# Fitting a nanobody to an acyl carrier protein

How does a binder hold a helical surface where acidic side chains alternate with greasy ones? Covering a carboxylate costs it its water, while hydrophobic groups pay off only if they fit. That is the problem on this acyl carrier protein from Paraburkholderia, where the acids D72 and E77 lie close to Y73, M75 and A76.

Target sequence: MQTNIEERVKKIIAEKMDIPATGISNGASLVADIGCDSLDLLELVMDVEDEFGLEISDEGAEKLQTVQQVIDYVMAEVAA

Starting nanobody: EVQLVESGGGLVQAGGSLRLSCVASGITSSIDNMAWYRQPPGNERDWVATIIPDYTNYADSVKGRFTVSRDNAKNTLYLQMNSLEPEDTATYYCWDIRNGIWGQGTLVTVSS

The two are predicted to dock like this:
């Protein structure tokens, strides 16, 4: 199941960080490129959990460093 | 425990091709949800390609040149790299999306 997941993840990031979704590269680093701080990352994970009905473990969340890694993780969890 | 071992790297001329392999092993190993990353010398790891059931995507810099695939019977992930450029020089890593495990890496050097 991959319907709109990339767009929905990018929309969450765009709204959180007040940037255009179309300007978000899939390979962008959440910290270095997007500019997330620790609170932003926590809130991003929570927003992703709410949007997709997921539970992301602390271990899983720590490994999400790029936009594509968030997309991939969500897709992998919902495809099950 | 899950282990990922990449192979197939080497020295290749610009315009050439290589196929990288990533063999997954371990009791809970699976290659259903995998990605390739690369780390150019002196730089951070960059995303290259993702393969998940019903979803495949590539970084813009490699689209049309690289193809990710898998062979479930062999528990092996592949990256076919064509039309290689010097900018593709890097250590290539496979990434297990769900378990968060990196492979050891395989070096690809593309000479001009």
């Amino acid at each position: 199941m991959q319907t709109n997941i990339e767009e929905r993840v990018k929309k969450i990031i765009a709204e959180k960080m007040d940037i255009p979704a179309t300007g978000i590269s899939n390979g962008a680093s959440l910290v270095a490129d997007i500019g997330c701080d620790s609170l932003d990352l926590l809130e991003l994970v929570m927003d992703v959990e709410d949007e997709f009905g997921l539970e992301i473990s602390d271990e899983g969340a720590e490994k999400l460093q790029t936009v594509q890694q968030v997309i991939d993780y969500v897709m992998a969890e919902v495809a099950a | 425990e899950v282990q990922l071992v990449e192979s197939g790297g080497g020295l290749v001329q610009a315009g050439g091709s290589l196929r990288l392999s990533c063999v997954a092993s371990g009791i809970t190993s699976s290659i259903d949800n995998m990605a390739w990353y690369r780390q150019p010398p002196g730089n951070e790891r960059d995303w290259v390609a993702t393969i998940i059931p019903d979803y495949t995507n590539y970084a813009d810099s490699v689209k049309g040149r690289f193809t990710v695939s898998r062979d479930n019977a062999k528990n092996t992930l592949y990256l076919q790299m064509n039309s290689l450029e010097p900018e593709d020089t890097a250590t290539y890593y496979c990434w297990d999306i769900r378990n968060g495990i990196w492979g050891q890496g395989t070096l690809v050097t593309v000479s001009s």

The structures, and every verdict on whether binding rises, falls or holds, come from computation rather than measurement. Numbering runs sequentially along each chain, without an antibody scheme. Each step mutates the nanobody and is compared with the parent, the best design so far.

## The CDR loops along the target's helix

True or false: N to T at position 33, with D to S at position 54, boosts predicted affinity.

Result: False; predicted affinity goes down. In the parent, CDR1's N33 rests on target A76, and CDR2's D54 grazes target M1 and Q2. The variant has no reliable pose, so the cause is unclear.

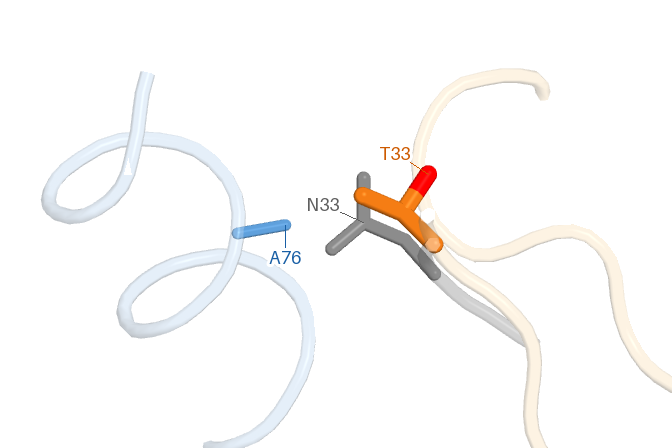
N to T at position 33 near target A76, with the old side chain gray, the new one orange and target residues blue. Each close-up shows one of several predicted models, with close polar atoms joined by dashes; some don't hold up in repeat predictions, and the text doesn't count them.

After Y to F at position 55 and I to L at position 97, is the nanobody expected to attach better?

Result: No, far less well. CDR2's Y55 hydrogen-bonds to target Q68 and lies against M75, while CDR3's I97 touches target D72. Phenylalanine lacks the hydroxyl and leucine branches differently, but without a dependable pose neither can be singled out.

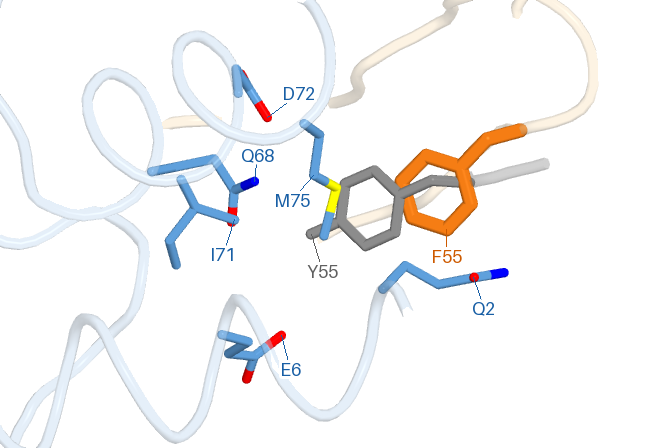
Y to F at position 55, with target Q68, D72 and M75.

Is the variant with Y to R at position 55 and R to K at position 98 predicted to be the better binder?

Result: No, predicted far worse, with no settled pose. CDR3's R98 lies on target A76 and forms a salt bridge with E77. Lysine keeps the charge but not the broad guanidinium group, and arginine at 55 may suit the greasy target M75 poorly.

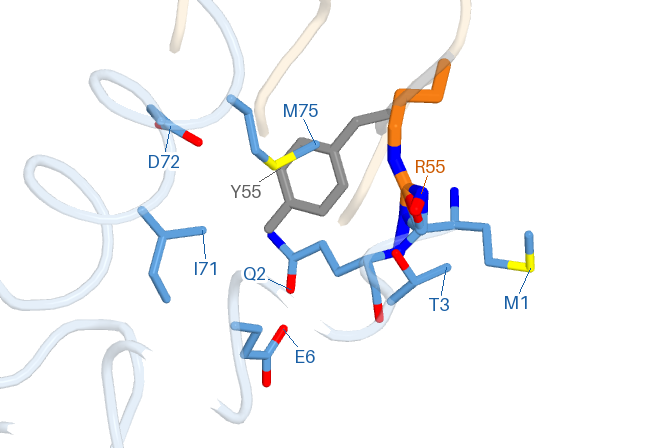
Y to R at position 55, with target E6, D72 and M75.

Would N to S at position 33, with N to Y at position 57, be a predicted gain or loss?

Result: Neither one. Serine only brushes target A76, and CDR2's position 57 stays peripheral. Binder R98 gains a hydrogen bond to the A76 backbone, perhaps offsetting lost ones from binder Y37 and Y55 to target Q69 and Q68.

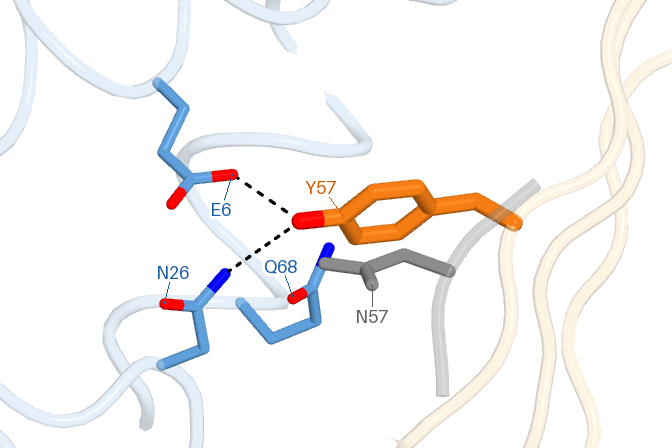
N to Y at position 57, with target E6, N26 and Q68.

True or false: T to I at position 50, with Y to S at position 55, raises computed affinity.

Result: False; computed affinity falls steeply, and the pose is uncertain. CDR2's T50 hydrogen-bonds to target D72, which isoleucine's side chain cannot do. Serine also offers target M75 much less surface than tyrosine. Either could matter.

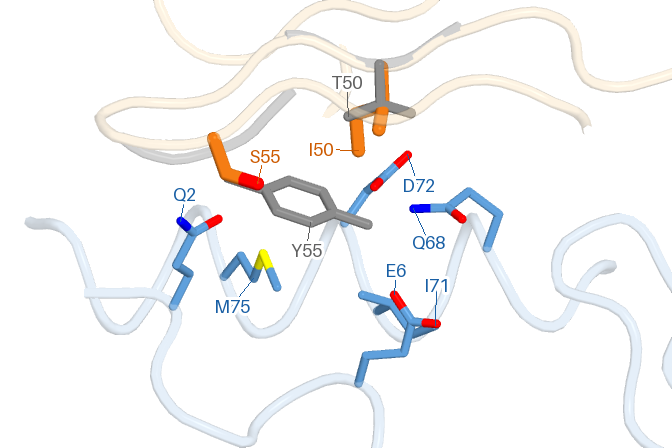
Y to S at position 55 and T to I at position 50, laid onto the parent's pose, with target Q68, D72 and M75.

Does the model attach better after I to N at position 97 and R to H at position 98?

Result: No, about as before. The pose shifts: N97 only skims target D72 and its neighbours, and H98 gives up the salt bridge to target E77. New contacts from binder Y37 to target T66 and binder W95 to target Q69 may compensate.

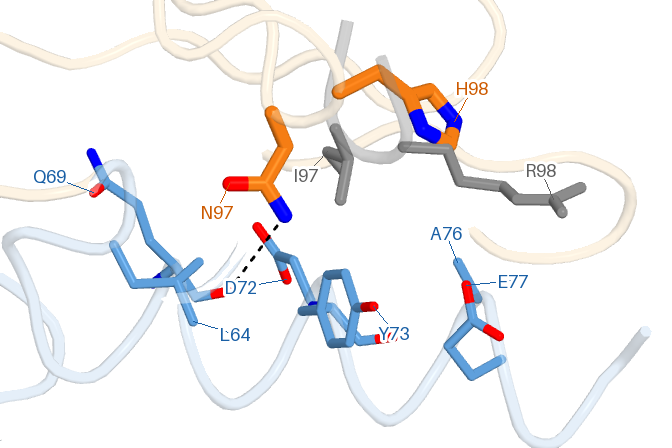
I to N at position 97 and R to H at position 98, with target D72, A76 and E77.

## Target D72 and the patch around L64

Does T to K at position 50, with G to L at position 100, make a better predicted binder?

Result: Yes, predicted better, and this becomes the parent. K50 replaces a neutral hydrogen bond to target D72 with a salt bridge. CDR3's G100 offered a backbone hydrogen bond to target K63, whereas leucine settles against target G60, L64 and Y73. Charge pairing and hydrophobic burial plausibly both help, although the pose shifts and binder Y37 and Y55 lose their hydrogen bonds to target Q69 and Q68.

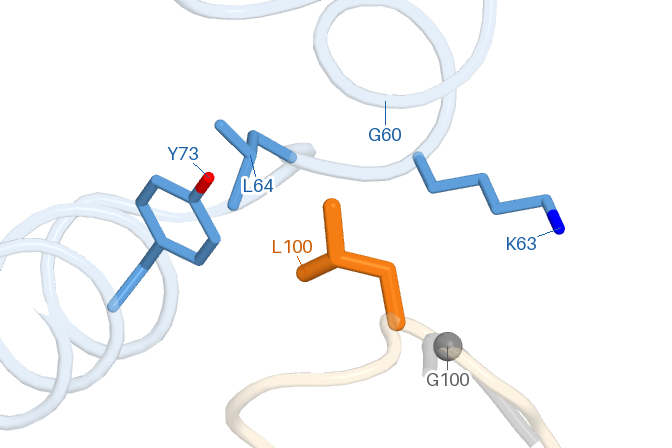
G to L at position 100, with target G60, K63, L64 and Y73.

Is K to Q at position 50, with L to V at position 100, a modelled gain or loss?

Result: A large loss, leaving no trustworthy pose. Glutamine cannot form the salt bridge to target D72, and valine may be too short to cover target L64 and Y73.

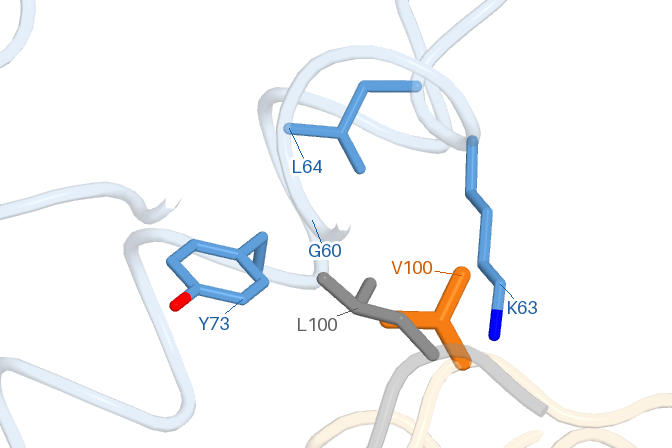
L to V at position 100, with target G60, L64 and Y73.

True or false: T to G at position 28, with N to K at position 99, lifts predicted affinity.

Result: True; predicted affinity rises sharply, and both mutations are carried forward. Neither CDR1's position 28 nor CDR3's position 99 touches the target steadily, before or after. Binder I52 and Y55 gain packing against target M75, and binder Y37 leaves Q69. The effect may be indirect, as the mutated residues' contacts do not explain it.

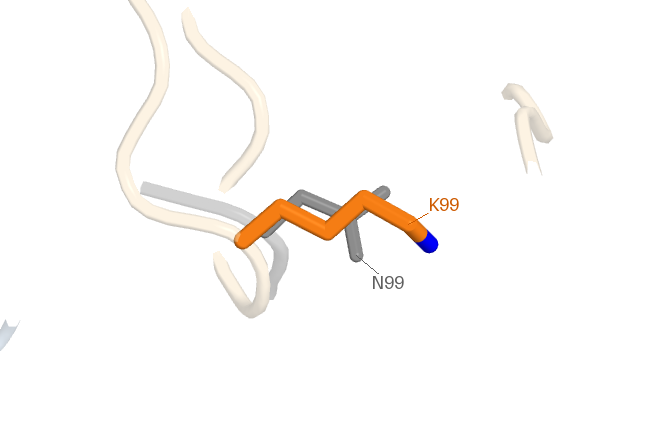
N to K at position 99, with no target residue close enough to draw.

With N to E at position 33 and Y to H at position 55, is attachment expected to improve?

Result: No, it is far weaker, with no clear pose. The parent's Y55 now hydrogen-bonds to target Q2 and lies against Q2 and M75. Histidine is more polar, and glutamate replaces N33, on target A76, with a negative charge near an acidic helix.

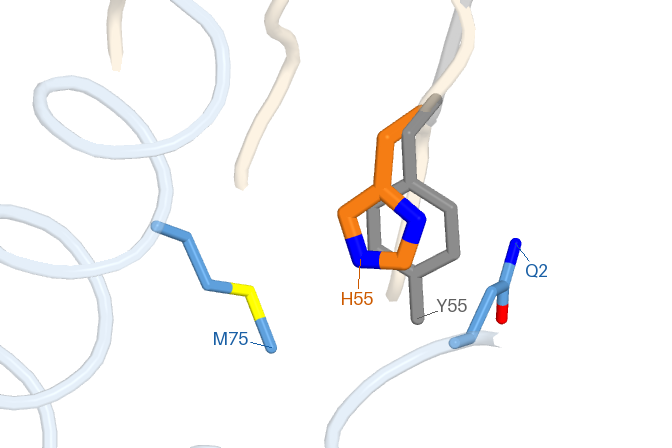
Y to H at position 55, with target Q2 and M75.

Is K to Y at position 50, with L to F at position 100, predicted to bind better?

Result: No, predicted far worse. Y50 abandons the salt bridge with target D72 and reaches Q2 and M75. F100 keeps leucine's partners and adds target E59. Extra contacts apparently cannot make up for the lost charge pair, though the ring at 100 may also fit poorly.

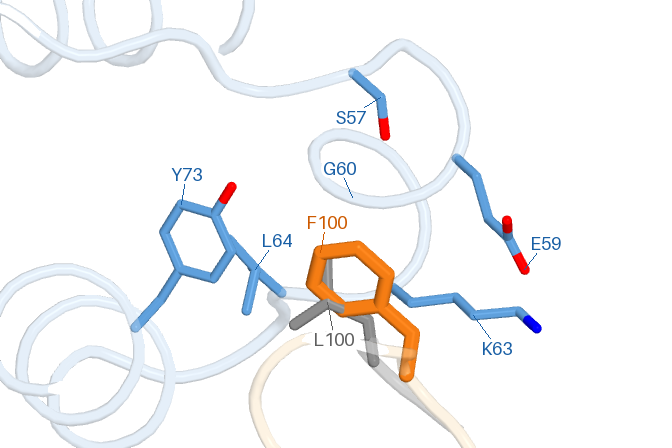
L to F at position 100, with target E59, L64 and Y73.

## The helix from D72 to E77 and its neighbours

Would Y to H at position 55, with I to K at position 97, be a computed gain or loss?

Result: A large loss. Lysine might seem a good replacement for I97 beside target D72, but binder K50 already pairs with that acid. Histidine again replaces the tyrosine on target M75, and no convincing pose emerges to separate the effects.

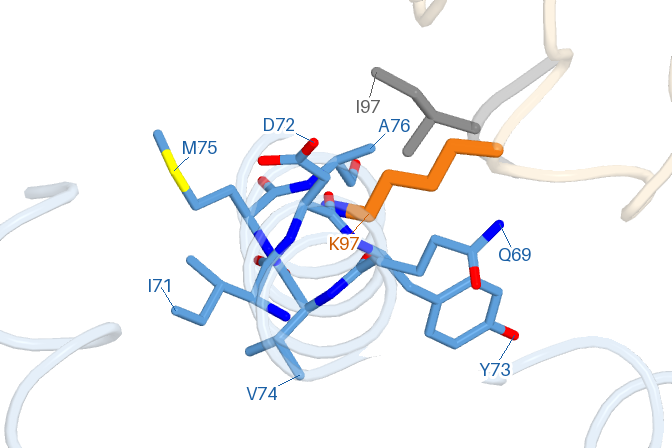
I to K at position 97, laid onto the parent's pose, with target Q69, D72 and Y73.

True or false: N to L at position 57, with R to G at position 98, increases modelled affinity.

Result: False; modelled affinity drops heavily, and the pose is unresolved. N57 merely grazes target Q2, so the likelier cause is losing R98's hold on target A76 and E77.

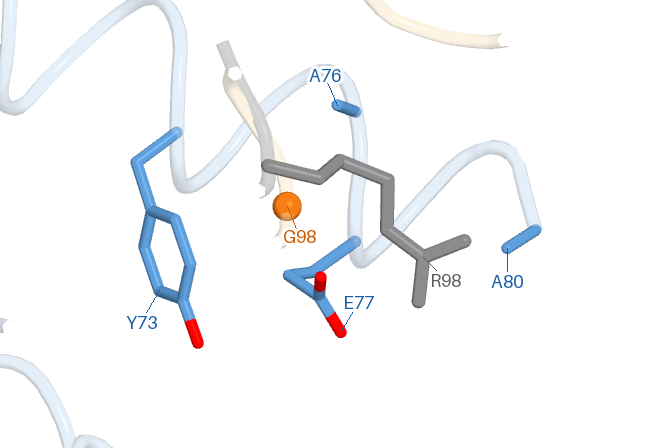
R to G at position 98, with target A76 and E77.

After S to A at position 29 and K to T at position 50, is tighter attachment predicted?

Result: No, it is weaker. CDR1's position 29 makes no steady contact either way. Threonine still hydrogen-bonds to target D72, but the salt bridge goes, as does binder I52's contact with target M75. This suggests the charge matters.

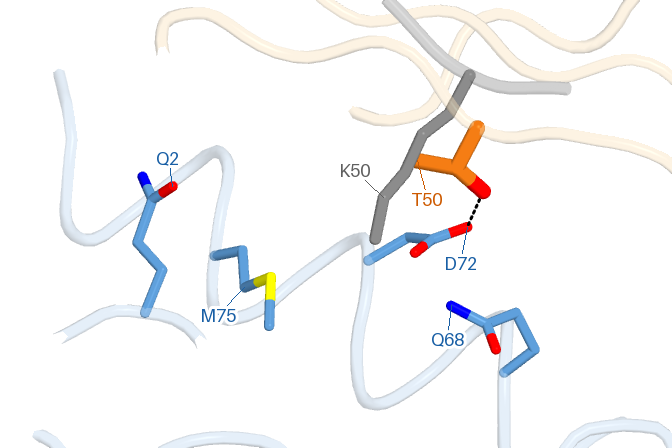
K to T at position 50, with target Q68, D72 and M75.

Is N to T at position 33, with I to P at position 97, the better predicted binder?

Result: No, predicted far worse, without a credible pose. The parent's N33 and I97 rest on target A76 and D72. Proline restricts the backbone and could distort CDR3, but T33 has already appeared in a weaker design.

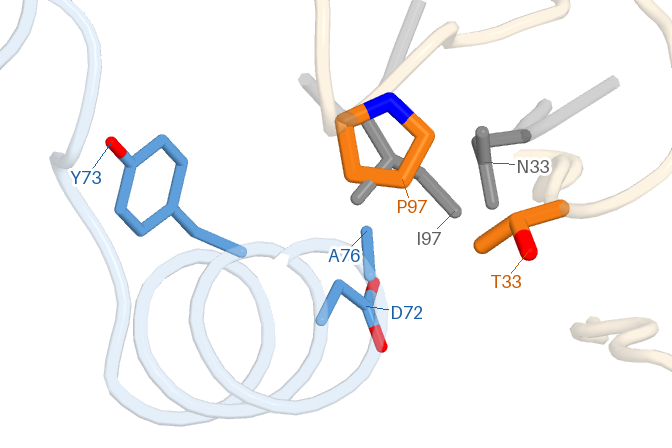
I to P at position 97 and N to T at position 33, with target D72, Y73 and A76.

Is K to T at position 50, with N to D at position 57, an expected gain or loss?

Result: A loss. The salt bridge to target D72 again becomes a neutral hydrogen bond. Position 57, which only brushed target Q2, now brings a negative charge near target E6, probably adding repulsion.

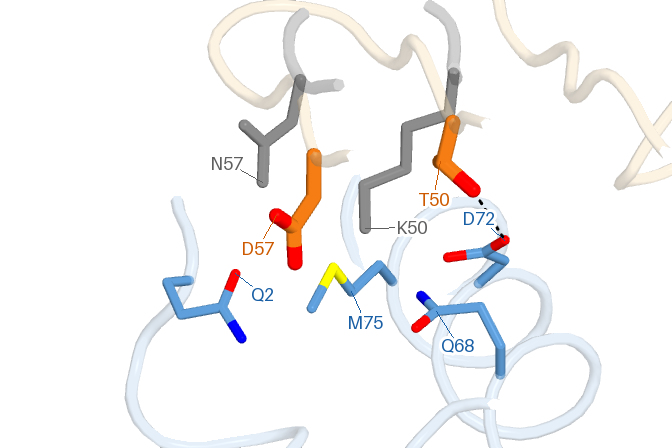
K to T at position 50 and N to D at position 57, with target Q2, Q68 and D72.

True or false: I to L at position 52, with Y to L at position 55, boosts predicted affinity.

Result: True; predicted affinity goes up, giving a new parent. L52 keeps CDR2 against target M75, while L55 drops the hydrogen bond to target Q2 and only lightly touches Q2 and M75. Binder K50 now also packs against target D72, so the paired leucines may let the loop sit better.

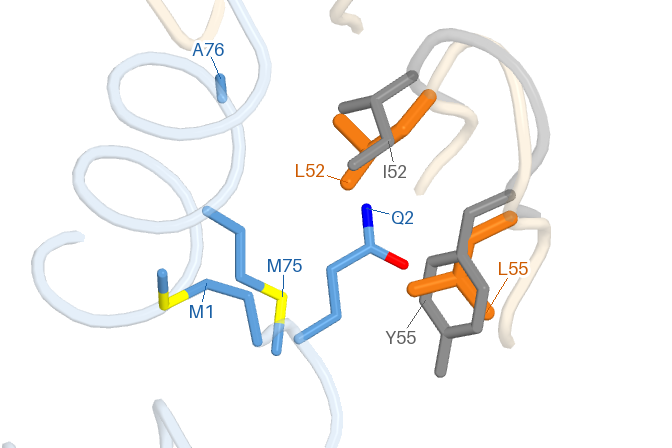
I to L at position 52 and Y to L at position 55, with target Q2, M75 and A76.

Does the model attach better after R to K at position 98 and L to I at position 100?

Result: No, far less well, and no firm pose is found. R98 pairs with target E77, and L100 covers target G60, K63, L64 and Y73. These swaps preserve charge and greasiness, so shape probably matters at one or both positions.

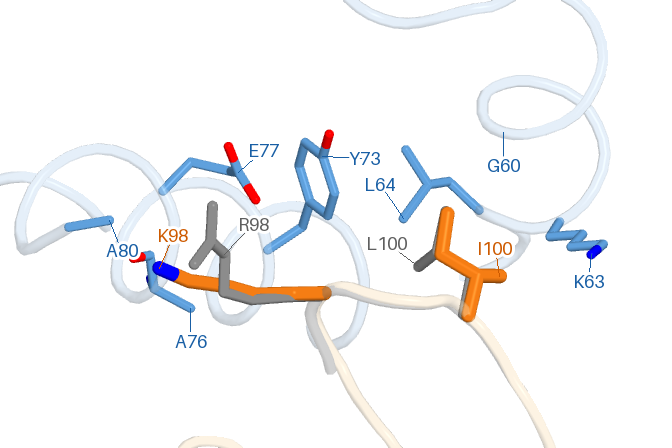
L to I at position 100 and R to K at position 98, laid onto the parent's pose, with target L64, Y73 and E77.

## What this surface asks of a binder

The best design carries G28, K50, L52, L55, K99 and L100. It is predicted to bind far better than the start, with a confidently modelled interface.

Final nanobody: EVQLVESGGGLVQAGGSLRLSCVASGIGSSIDNMAWYRQPPGNERDWVAKILPDLTNYADSVKGRFTVSRDNAKNTLYLQMNSLEPEDTATYYCWDIRKLIWGQGTLVTVSS

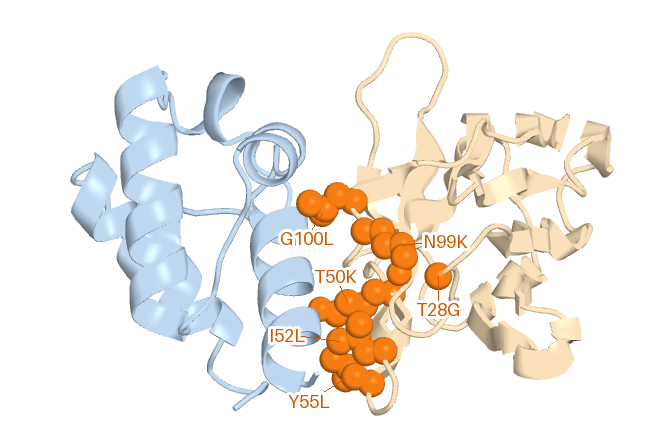
The final complex, with the target pale blue, the binder pale orange and side chains that differ from the start as orange spheres.

The predictions favor positive partners for the target's acids: binder K50 for D72 and R98 for E77. They favor hydrophobic side chains alongside, with L100 on the target's L64 and Y73 patch and L52 on M75, accompanied by L55. Binder N33 on target A76, I97 on D72, and W47 and W95 on Q68 and Q69 complete the interface. G28 with K99 is also favored, for reasons that remain unclear.

The predictions discourage giving up the charge at 50, polar replacements at 55, added acids at 33 or 57, and even close substitutes for L100. Mutations came in pairs, so these preferences are inferences; the evidence is most consistent for the lysine facing target D72.